The starting design is a nanobody set against a cupin domain-containing protein from the Terrabacteria group.

The target sequence is: MSTYPSFQRINLKDLYQRITDDYQNFIVNEVDESCMHLAVMTGTYPWHRHPDADELFLVLEGELIIEFKEHEAVTLHPYEIFTIPAGIIHRTRTTQRSVNLCFEHTQATTEFV

The starting nanobody is: QVQLVETGGGLVQAGGSLRLSCAASGNVSSIFYAGWYRQAPGKQRELVAAIFSNGETYYADSVQGRFTISRDNAKNAVYLQMNSLTPEDTAVYFCNAILLLRSGSVADNEYWGQGTQVTVSS

Predicted starting complex, target first:
């Protein structure tokens, strides 16, 4: 999906409520050099890191489990947030459908491991 | 029951080629992610190549240009074509996959194969 224009009200529920795919992730908006992704996912996203960018998750529906190699896992419930610093290897996992936002630099890179 | 079946390993001379296959069996709708990992004696397991359901691929620097990962969605299979093999490619190769199941269950949807030995002789 294309990025939505600024100066426009966007209802996130209208965007995600009809998504039935097990994984969708797209940029909704940009603010300066950062962007907000809307993700709908069920299952696991593989181990990776972003060597050059922090990544913030915010859960809207369901739960998001963030697993780490060297840290205890974090489970986010609706309206909870967590920022993963640049370089930290992690993966995300759900047990049921999860809807979440992800904020990161627009030029963030991904290194799978 | 769901399982990953790996084939295609073996002994090959340096400069040769092998093709590894990883097929998902059981009540599987599709493969979201598949990765080939390898572990040489005394070393940690490392990701070699990966492919997503949308066709995007990733390769470790050590195999870029020599290895090609591909998928056959109709067969729920992933392949690793390994060309220009060297003795440093000798390892046990493991298929890892994140599967979407027809039953709709999502708990523990990550699977590993048991590994297949690749030995490259000089």
């Amino acid at each position: 999906m294309s990025t939505y224009p600024s100066f426009q009200r966007i209802n996130l529920k209208d965007l995600y409520q009809r998504i039935t795919d097990d994984y969708q992730n797209f940029i909704v908006n940009e603010v300066d050099e950062s962007c907000m992704h809307l993700a709908v996912m069920t299952g696991t996203y593989p181990w990776h890191r972003h060597p050059d960018a922090d990544e913030l998750f915010l859960v809207l529906e369901g739960e998001l489990i963030i697993e780490f190699k060297e840290h205890e896992a974090v489970t986010l419930h609706p309206y909870e947030i967590f920022t993963i610093p640049a370089g930290i290897i992690h993966r995300t996992r759900t047990t049921q459908r999860s809807v979440n936002l992800c904020f990161e630099h627009t030029q963030a890179t991904t290194e799978f491991v | 029951q769901v399982q990953l079946v790996e084939t295609g390993g073996g002994l090959v001379q340096a400069g040769g080629s092998l093709r590894l296959s990883c097929a998902a069996s059981g009540n599987v709708s599709s493969i979201f992610y598949a990765g080939w990992y390898r572990q040489a004696p005394g070393k940690q397991r490392e990701l070699v190549a990966a492919i997503f359901s949308n066709g995007e691929t990733y390769y470790a620097d050590s195999v870029q240009g020599r290895f090609t990962i591909s998928r056959d969605n109709a067969k729920n299979a992933v392949y690793l074509q390994m060309n220009s093999l060297t003795p440093e490619d000798t390892a046990v190769y493991f298929c890892n996959a994140i599967l979407l199941l027809r039953s709709g269950s999502v708990a523990d949807n990550e699977y590993w194969g048991q590994g297949t030995q690749v030995t490259v002789s000089s």

Residues are numbered sequentially along each chain, not by an antibody scheme. Nothing here is measured in a lab: the structures are predictions, and each effect is judged by computation.

The nanobody sits mainly on loops of the target. From CDR1, F32 lies against target Y23 and Y45, and Y33 meets target P46. From CDR2, F52 touches target Y45, P46 and F112, while Y58 rests on the same F112. Framework residues reach the end of the target chain, with L47 against F112 and V113, and Y37 touching V113 and hydrogen bonding to its backbone.

In CDR3, I98 contacts target T44 and P46, L100 contacts target D22, and V106 covers target T42, G43 and T95. Binder N109 forms a hydrogen bond to target T44, and binder E110 a salt bridge with target R91. Each mutant carries one substitution and is compared with the parent, meaning the best design so far.

Y33V, in CDR1, is computed to be strongly unfavorable. The parent's tyrosine lies against target P46, a familiar pairing of an aromatic face with a proline ring. Valine is shorter and has no such face, which may be the trouble. The mutant has no reliable predicted placement on the target, so its contacts cannot be read.

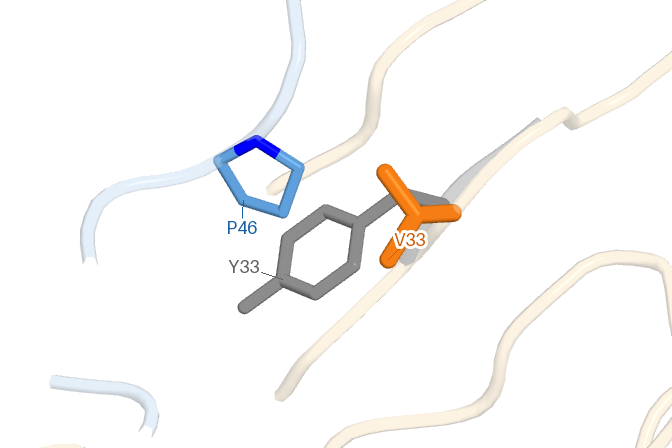
Y33V is overlaid on the parent's pose near target P46, with the old side chain gray, the new one orange and target residues blue. These views use one predicted model apiece and draw its polar contacts as dashes; the text counts only contacts that most of the models share.

In CDR3, I98G is computed to be unfavorable. Isoleucine fits against target T44 and P46, whereas glycine keeps no consistent contact. The nanobody shifts: its F52 and N54 reach target Y23 and its F32 reaches T44, but its L47 leaves target V113 and its V106 leaves T42. The isoleucine probably helps to seat the binder.

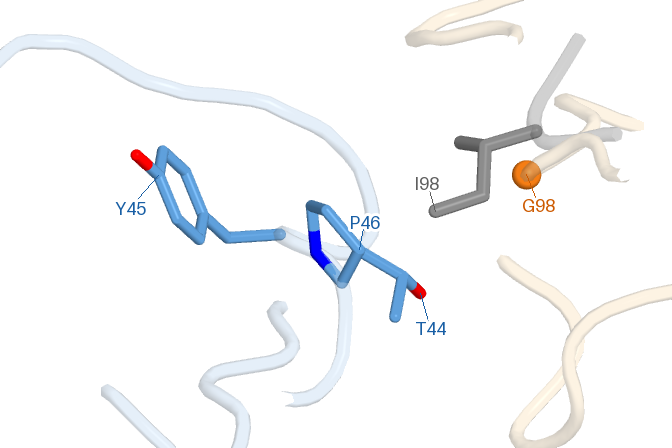
I98G is shown with target T44, Y45 and P46.

The Y33I mutant is computed to be highly unfavorable. Isoleucine offers target P46 more nonpolar surface than valine does, yet again the prediction cannot settle on a bound arrangement. Hydrophobicity alone seems a poor replacement for the flat tyrosine ring.

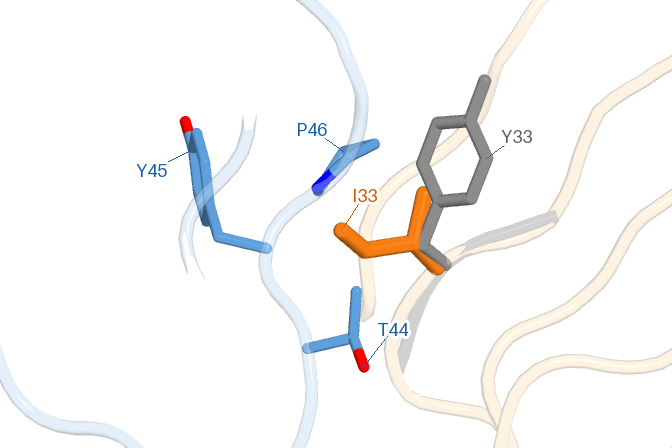
Y33I is superimposed on the parent's pose beside target T44, Y45 and P46.

For F32V in CDR1, the computed effect is unfavorable. Phenylalanine lies against target Y23 and Y45, while valine only grazes target D22, Y23, T42 and T44. The binder moves, gaining a hydrogen bond from its S30 to target D22 and contacts from its F52 and N54 to target Y23. Meanwhile binder L47, I98 and V106 lose target V113, P46 and T42, respectively. A small side chain apparently cannot hold the place of a ring beside the target's tyrosines.

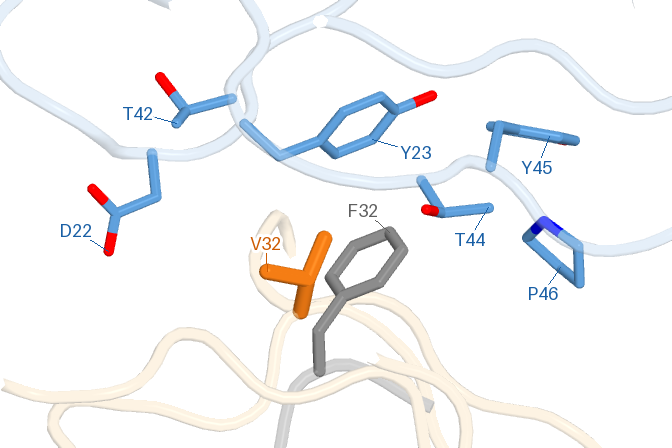
F32V appears with target D22, Y23, T42, T44, Y45 and P46.

F52Y, in CDR2, is computed to be very unfavorable. The parent's phenylalanine sits among the rings of target Y45, P46 and F112. Tyrosine adds only a hydroxyl, but that group needs room and a hydrogen-bonding partner, and this spot may offer neither. With no dependable model of the mutant complex, this remains an inference.

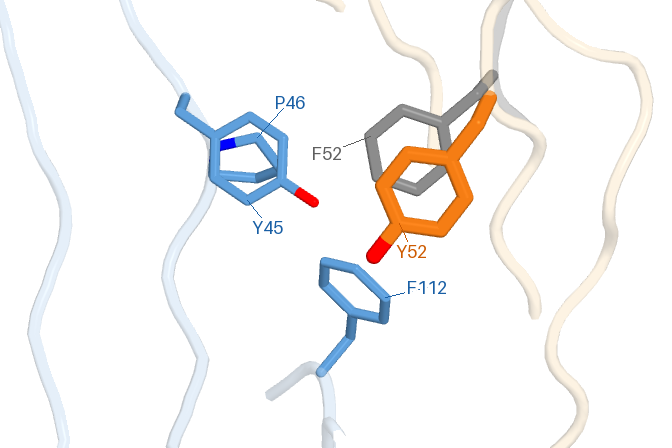
F52Y is laid onto the parent's pose among target Y45, P46 and F112.

Y33M is computed to be strongly unfavorable, and yields no trustworthy pose. Methionine is long, flexible and unbranched, so the branching of valine and isoleucine is unlikely to be the whole problem at this position. All of them lack the aromatic ring that the parent presents to target P46.

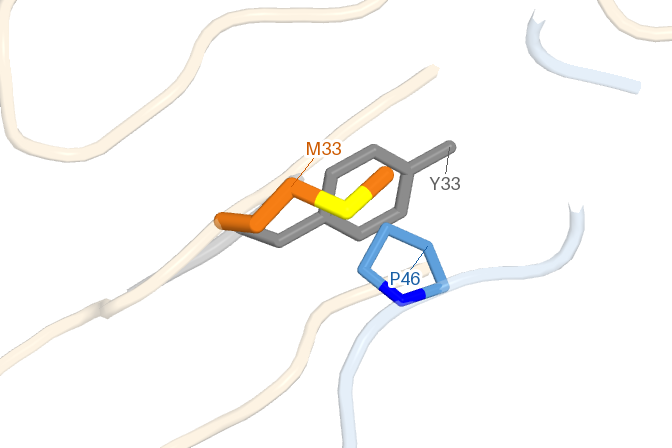
Y33M is overlaid on the parent's pose next to target P46.

With F52N, the change is computed to be highly unfavorable. A small polar amide replaces the ring that touches target Y45, P46 and F112, and the nanobody can no longer be placed with confidence. Taken with the tyrosine mutant, this suggests that polar groups are poorly suited to this spot.

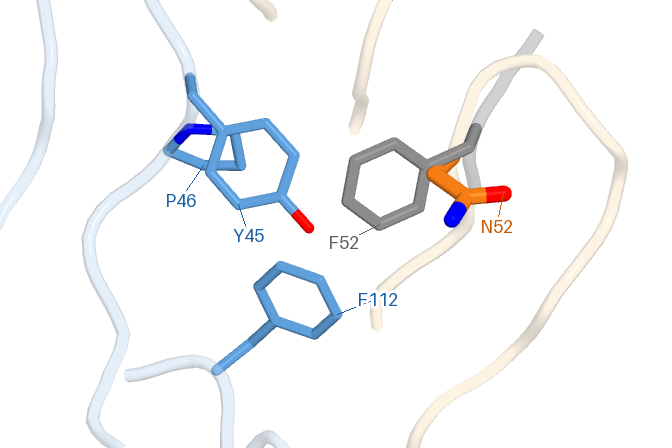
F52N is shown with target Y45, P46 and F112.

I98H is computed to be very unfavorable, more so than glycine at this position. Histidine puts a rigid, polar ring where isoleucine meets target T44 and P46. No convincing complex emerges to inspect, but an ill-fitting side chain may cost more here than an absent one.

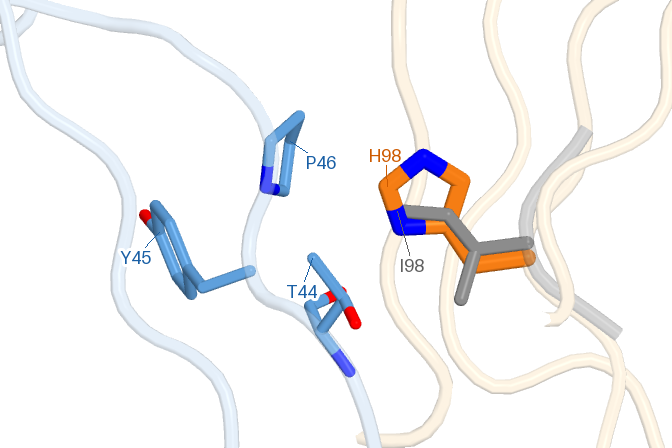
I98H is shown beside target T44, Y45 and P46.

L100Q, in CDR3, is computed to be favorable. Both side chains rest against target D22, but an amide is probably a better neighbor for a carboxylate than a hydrocarbon is. Nearby contacts also rearrange. Binder S105 now hydrogen bonds to target D22 and touches T42, and binder A107 reaches target T95, while V106 gives up T42 and T95. The benefit could come from either effect. This mutant becomes the parent.

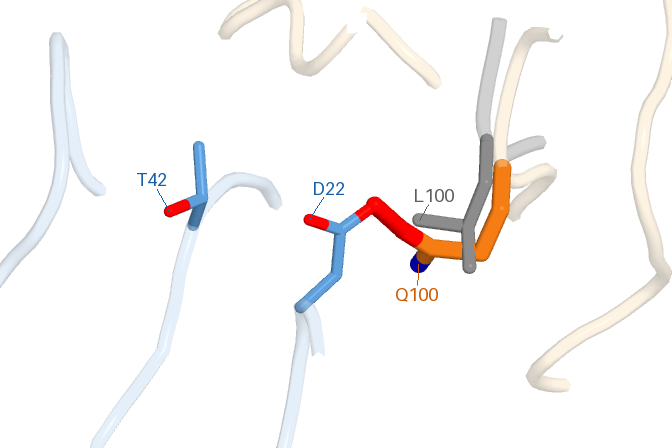
L100Q appears with target D22 and T42.

On this parent, the CDR2 substitution Y58N is computed to be unfavorable. Asparagine still touches target F112, as tyrosine does, so the contact partners alone do not explain the result. A small amide presumably covers a phenyl ring less well than another aromatic ring can. The parent keeps Y58.

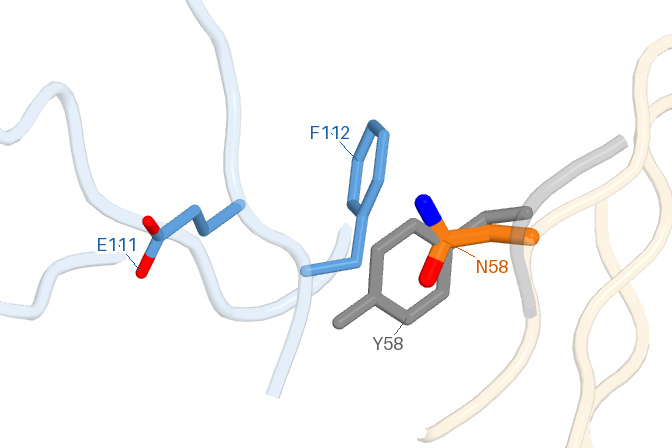
Y58N is shown near target E111 and F112.

Q100R is computed to be favorable. Arginine keeps the glutamine's contact with target D22 and adds a salt bridge to it. Binder V106 regains target T95, while binder S105 loses its hydrogen bond to D22 and its contact with T42, and binder L47 loses target V113. The progression from nonpolar to polar to positive suggests that complementing the aspartate's charge outweighs these losses. R100 is carried forward in the new parent.

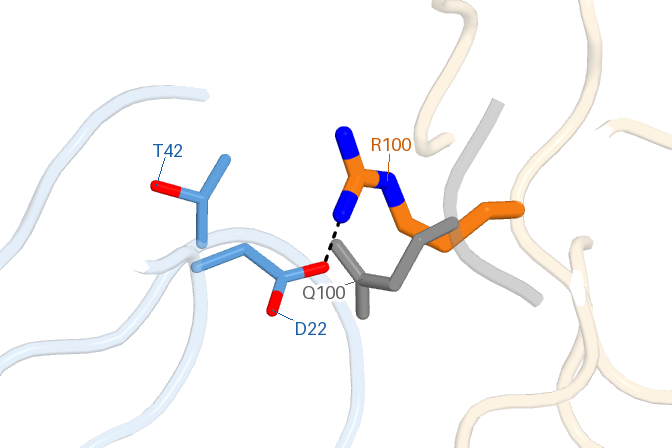
Q100R is shown with target D22 and T42.

The computed effect of F32Y is strongly unfavorable. The parent's ring lies against target Y23 and Y45. Tyrosine keeps Y23 but trades Y45 for target D22, T42, G43 and T44. Binder I98 also loses the contact it has with target Y45 in this parent, while binder N54 reaches target Y23. Touching more residues is no guarantee of a better fit: as with valine, losing Y45 may be what matters.

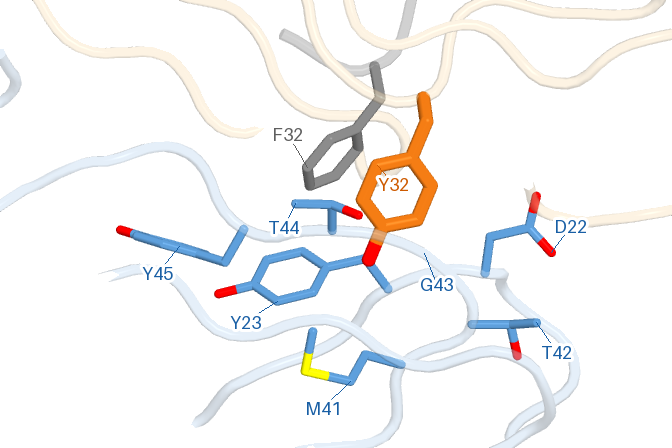
F32Y appears among target D22, Y23, M41, T42, G43, T44 and Y45.

N109Q, in CDR3, is computed to be highly unfavorable. In the current parent N109 no longer holds its initial hydrogen bond to target T44, and neither it nor glutamine has a lasting contact with the target. The differences appear elsewhere. Binder F32 moves from target Y45 to D22, M41 and T44, binder I98 also loses Y45, and R100 no longer rests against target D22. The effect seems indirect, perhaps through the shape of CDR3.

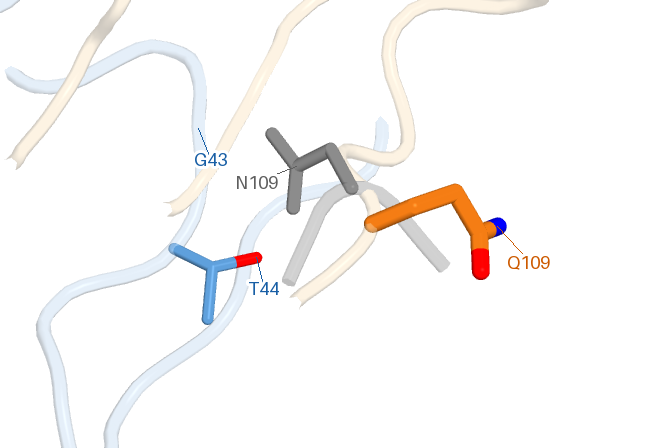
N109Q is shown near target G43 and T44.

For Y33S, the outcome is computed to be very unfavorable. In this parent the tyrosine touches both P46 and F112 of the target, while serine only brushes P46. Binder I98 loses target Y45 and P46, and binder F32 leaves Y45 for target D22, M41 and G43. The tyrosine ring therefore seems to support its neighbors' contacts as well as its own.

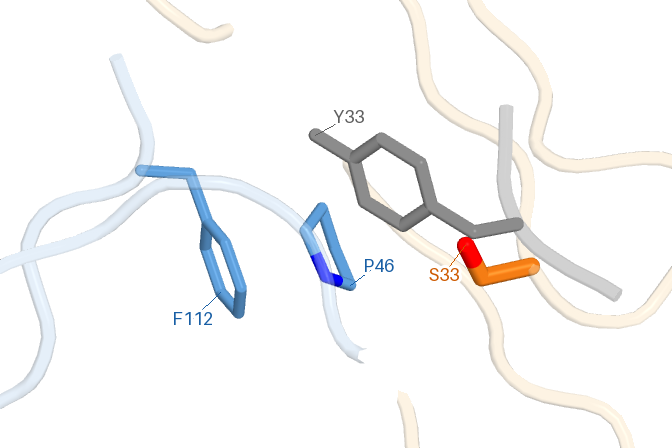
Y33S appears with target P46 and F112.

E110R, in CDR3, is computed to be strongly unfavorable. The parent's glutamate forms a salt bridge with target R91, and the substitution replaces it with a longer side chain of the same charge as that partner. Repulsion is a plausible cause, although the mutant gives no reliable pose in which to check it.

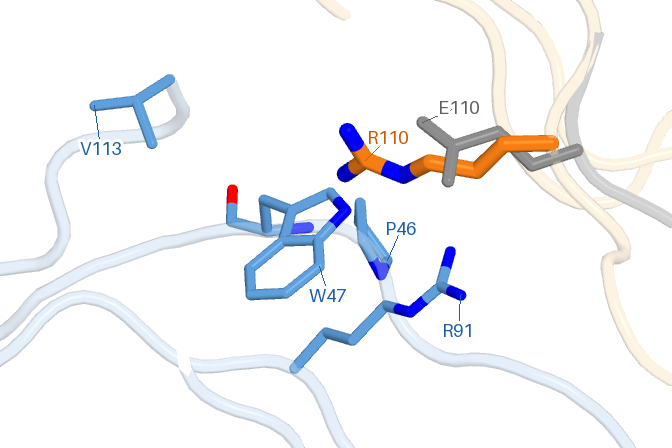
E110R is superimposed on the parent's pose near target P46, W47, R91 and V113.

F52M is computed to be highly unfavorable. Methionine keeps the phenylalanine's contacts with target Y45 and F112 but misses P46. Binder L47 regains target V113, and binder V106 loses target T95. Since methionine is nonpolar too, the position appears to need the shape of a phenyl ring as well as its hydrophobicity.

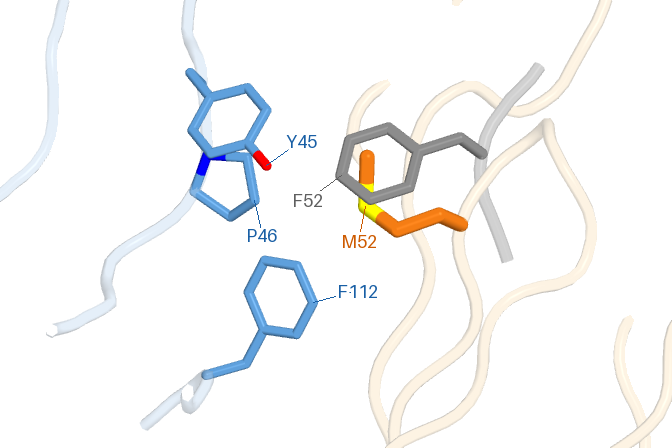
F52M is shown among target Y45, P46 and F112.

The best design overall is the Q100R mutant, which differs from the start only by L100R, reached by way of glutamine. That net change is computed to be strongly favorable, though the predicted interface is only moderately confident.

The final sequence is: QVQLVETGGGLVQAGGSLRLSCAASGNVSSIFYAGWYRQAPGKQRELVAAIFSNGETYYADSVQGRFTISRDNAKNAVYLQMNSLTPEDTAVYFCNAILRLRSGSVADNEYWGQGTQVTVSS

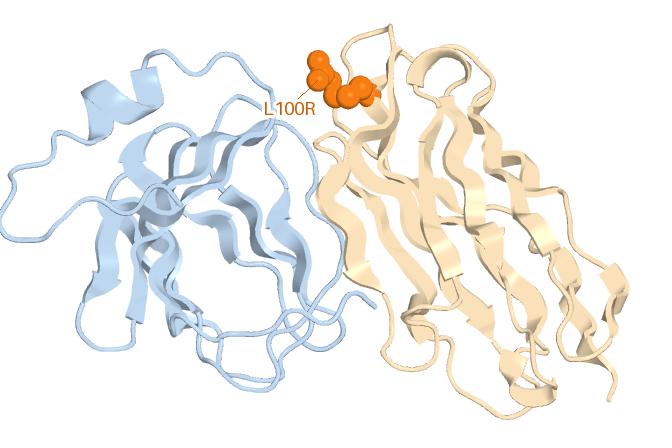
The whole final complex is shown with the target pale blue, the binder pale orange and the changed side chain, R100, as orange spheres.

For this target, the predictions favor an aromatic and nonpolar core around its Y45, P46 and F112. On the binder, that means phenylalanine at 32 against target Y23 and Y45, tyrosine at 33 against P46 and F112, phenylalanine at 52 against Y45, P46 and F112, tyrosine at 58 against F112, and isoleucine at 98 against T44, Y45 and P46. They also favor complementary charges, with binder R100 facing target D22 and binder E110 facing target R91. Binder Y37, L47 and V106 contribute contacts as well, but no mutant tests them.

The changes to avoid, by these predictions, are replacing the aromatic rings with aliphatic or small polar side chains, adding a hydroxyl at binder position 32 or 52, putting glycine or histidine at 98, and facing target R91 with another arginine. Asparagine is preferred to glutamine at binder position 109 despite having no persistent contact, so even a conservative substitution there deserves caution.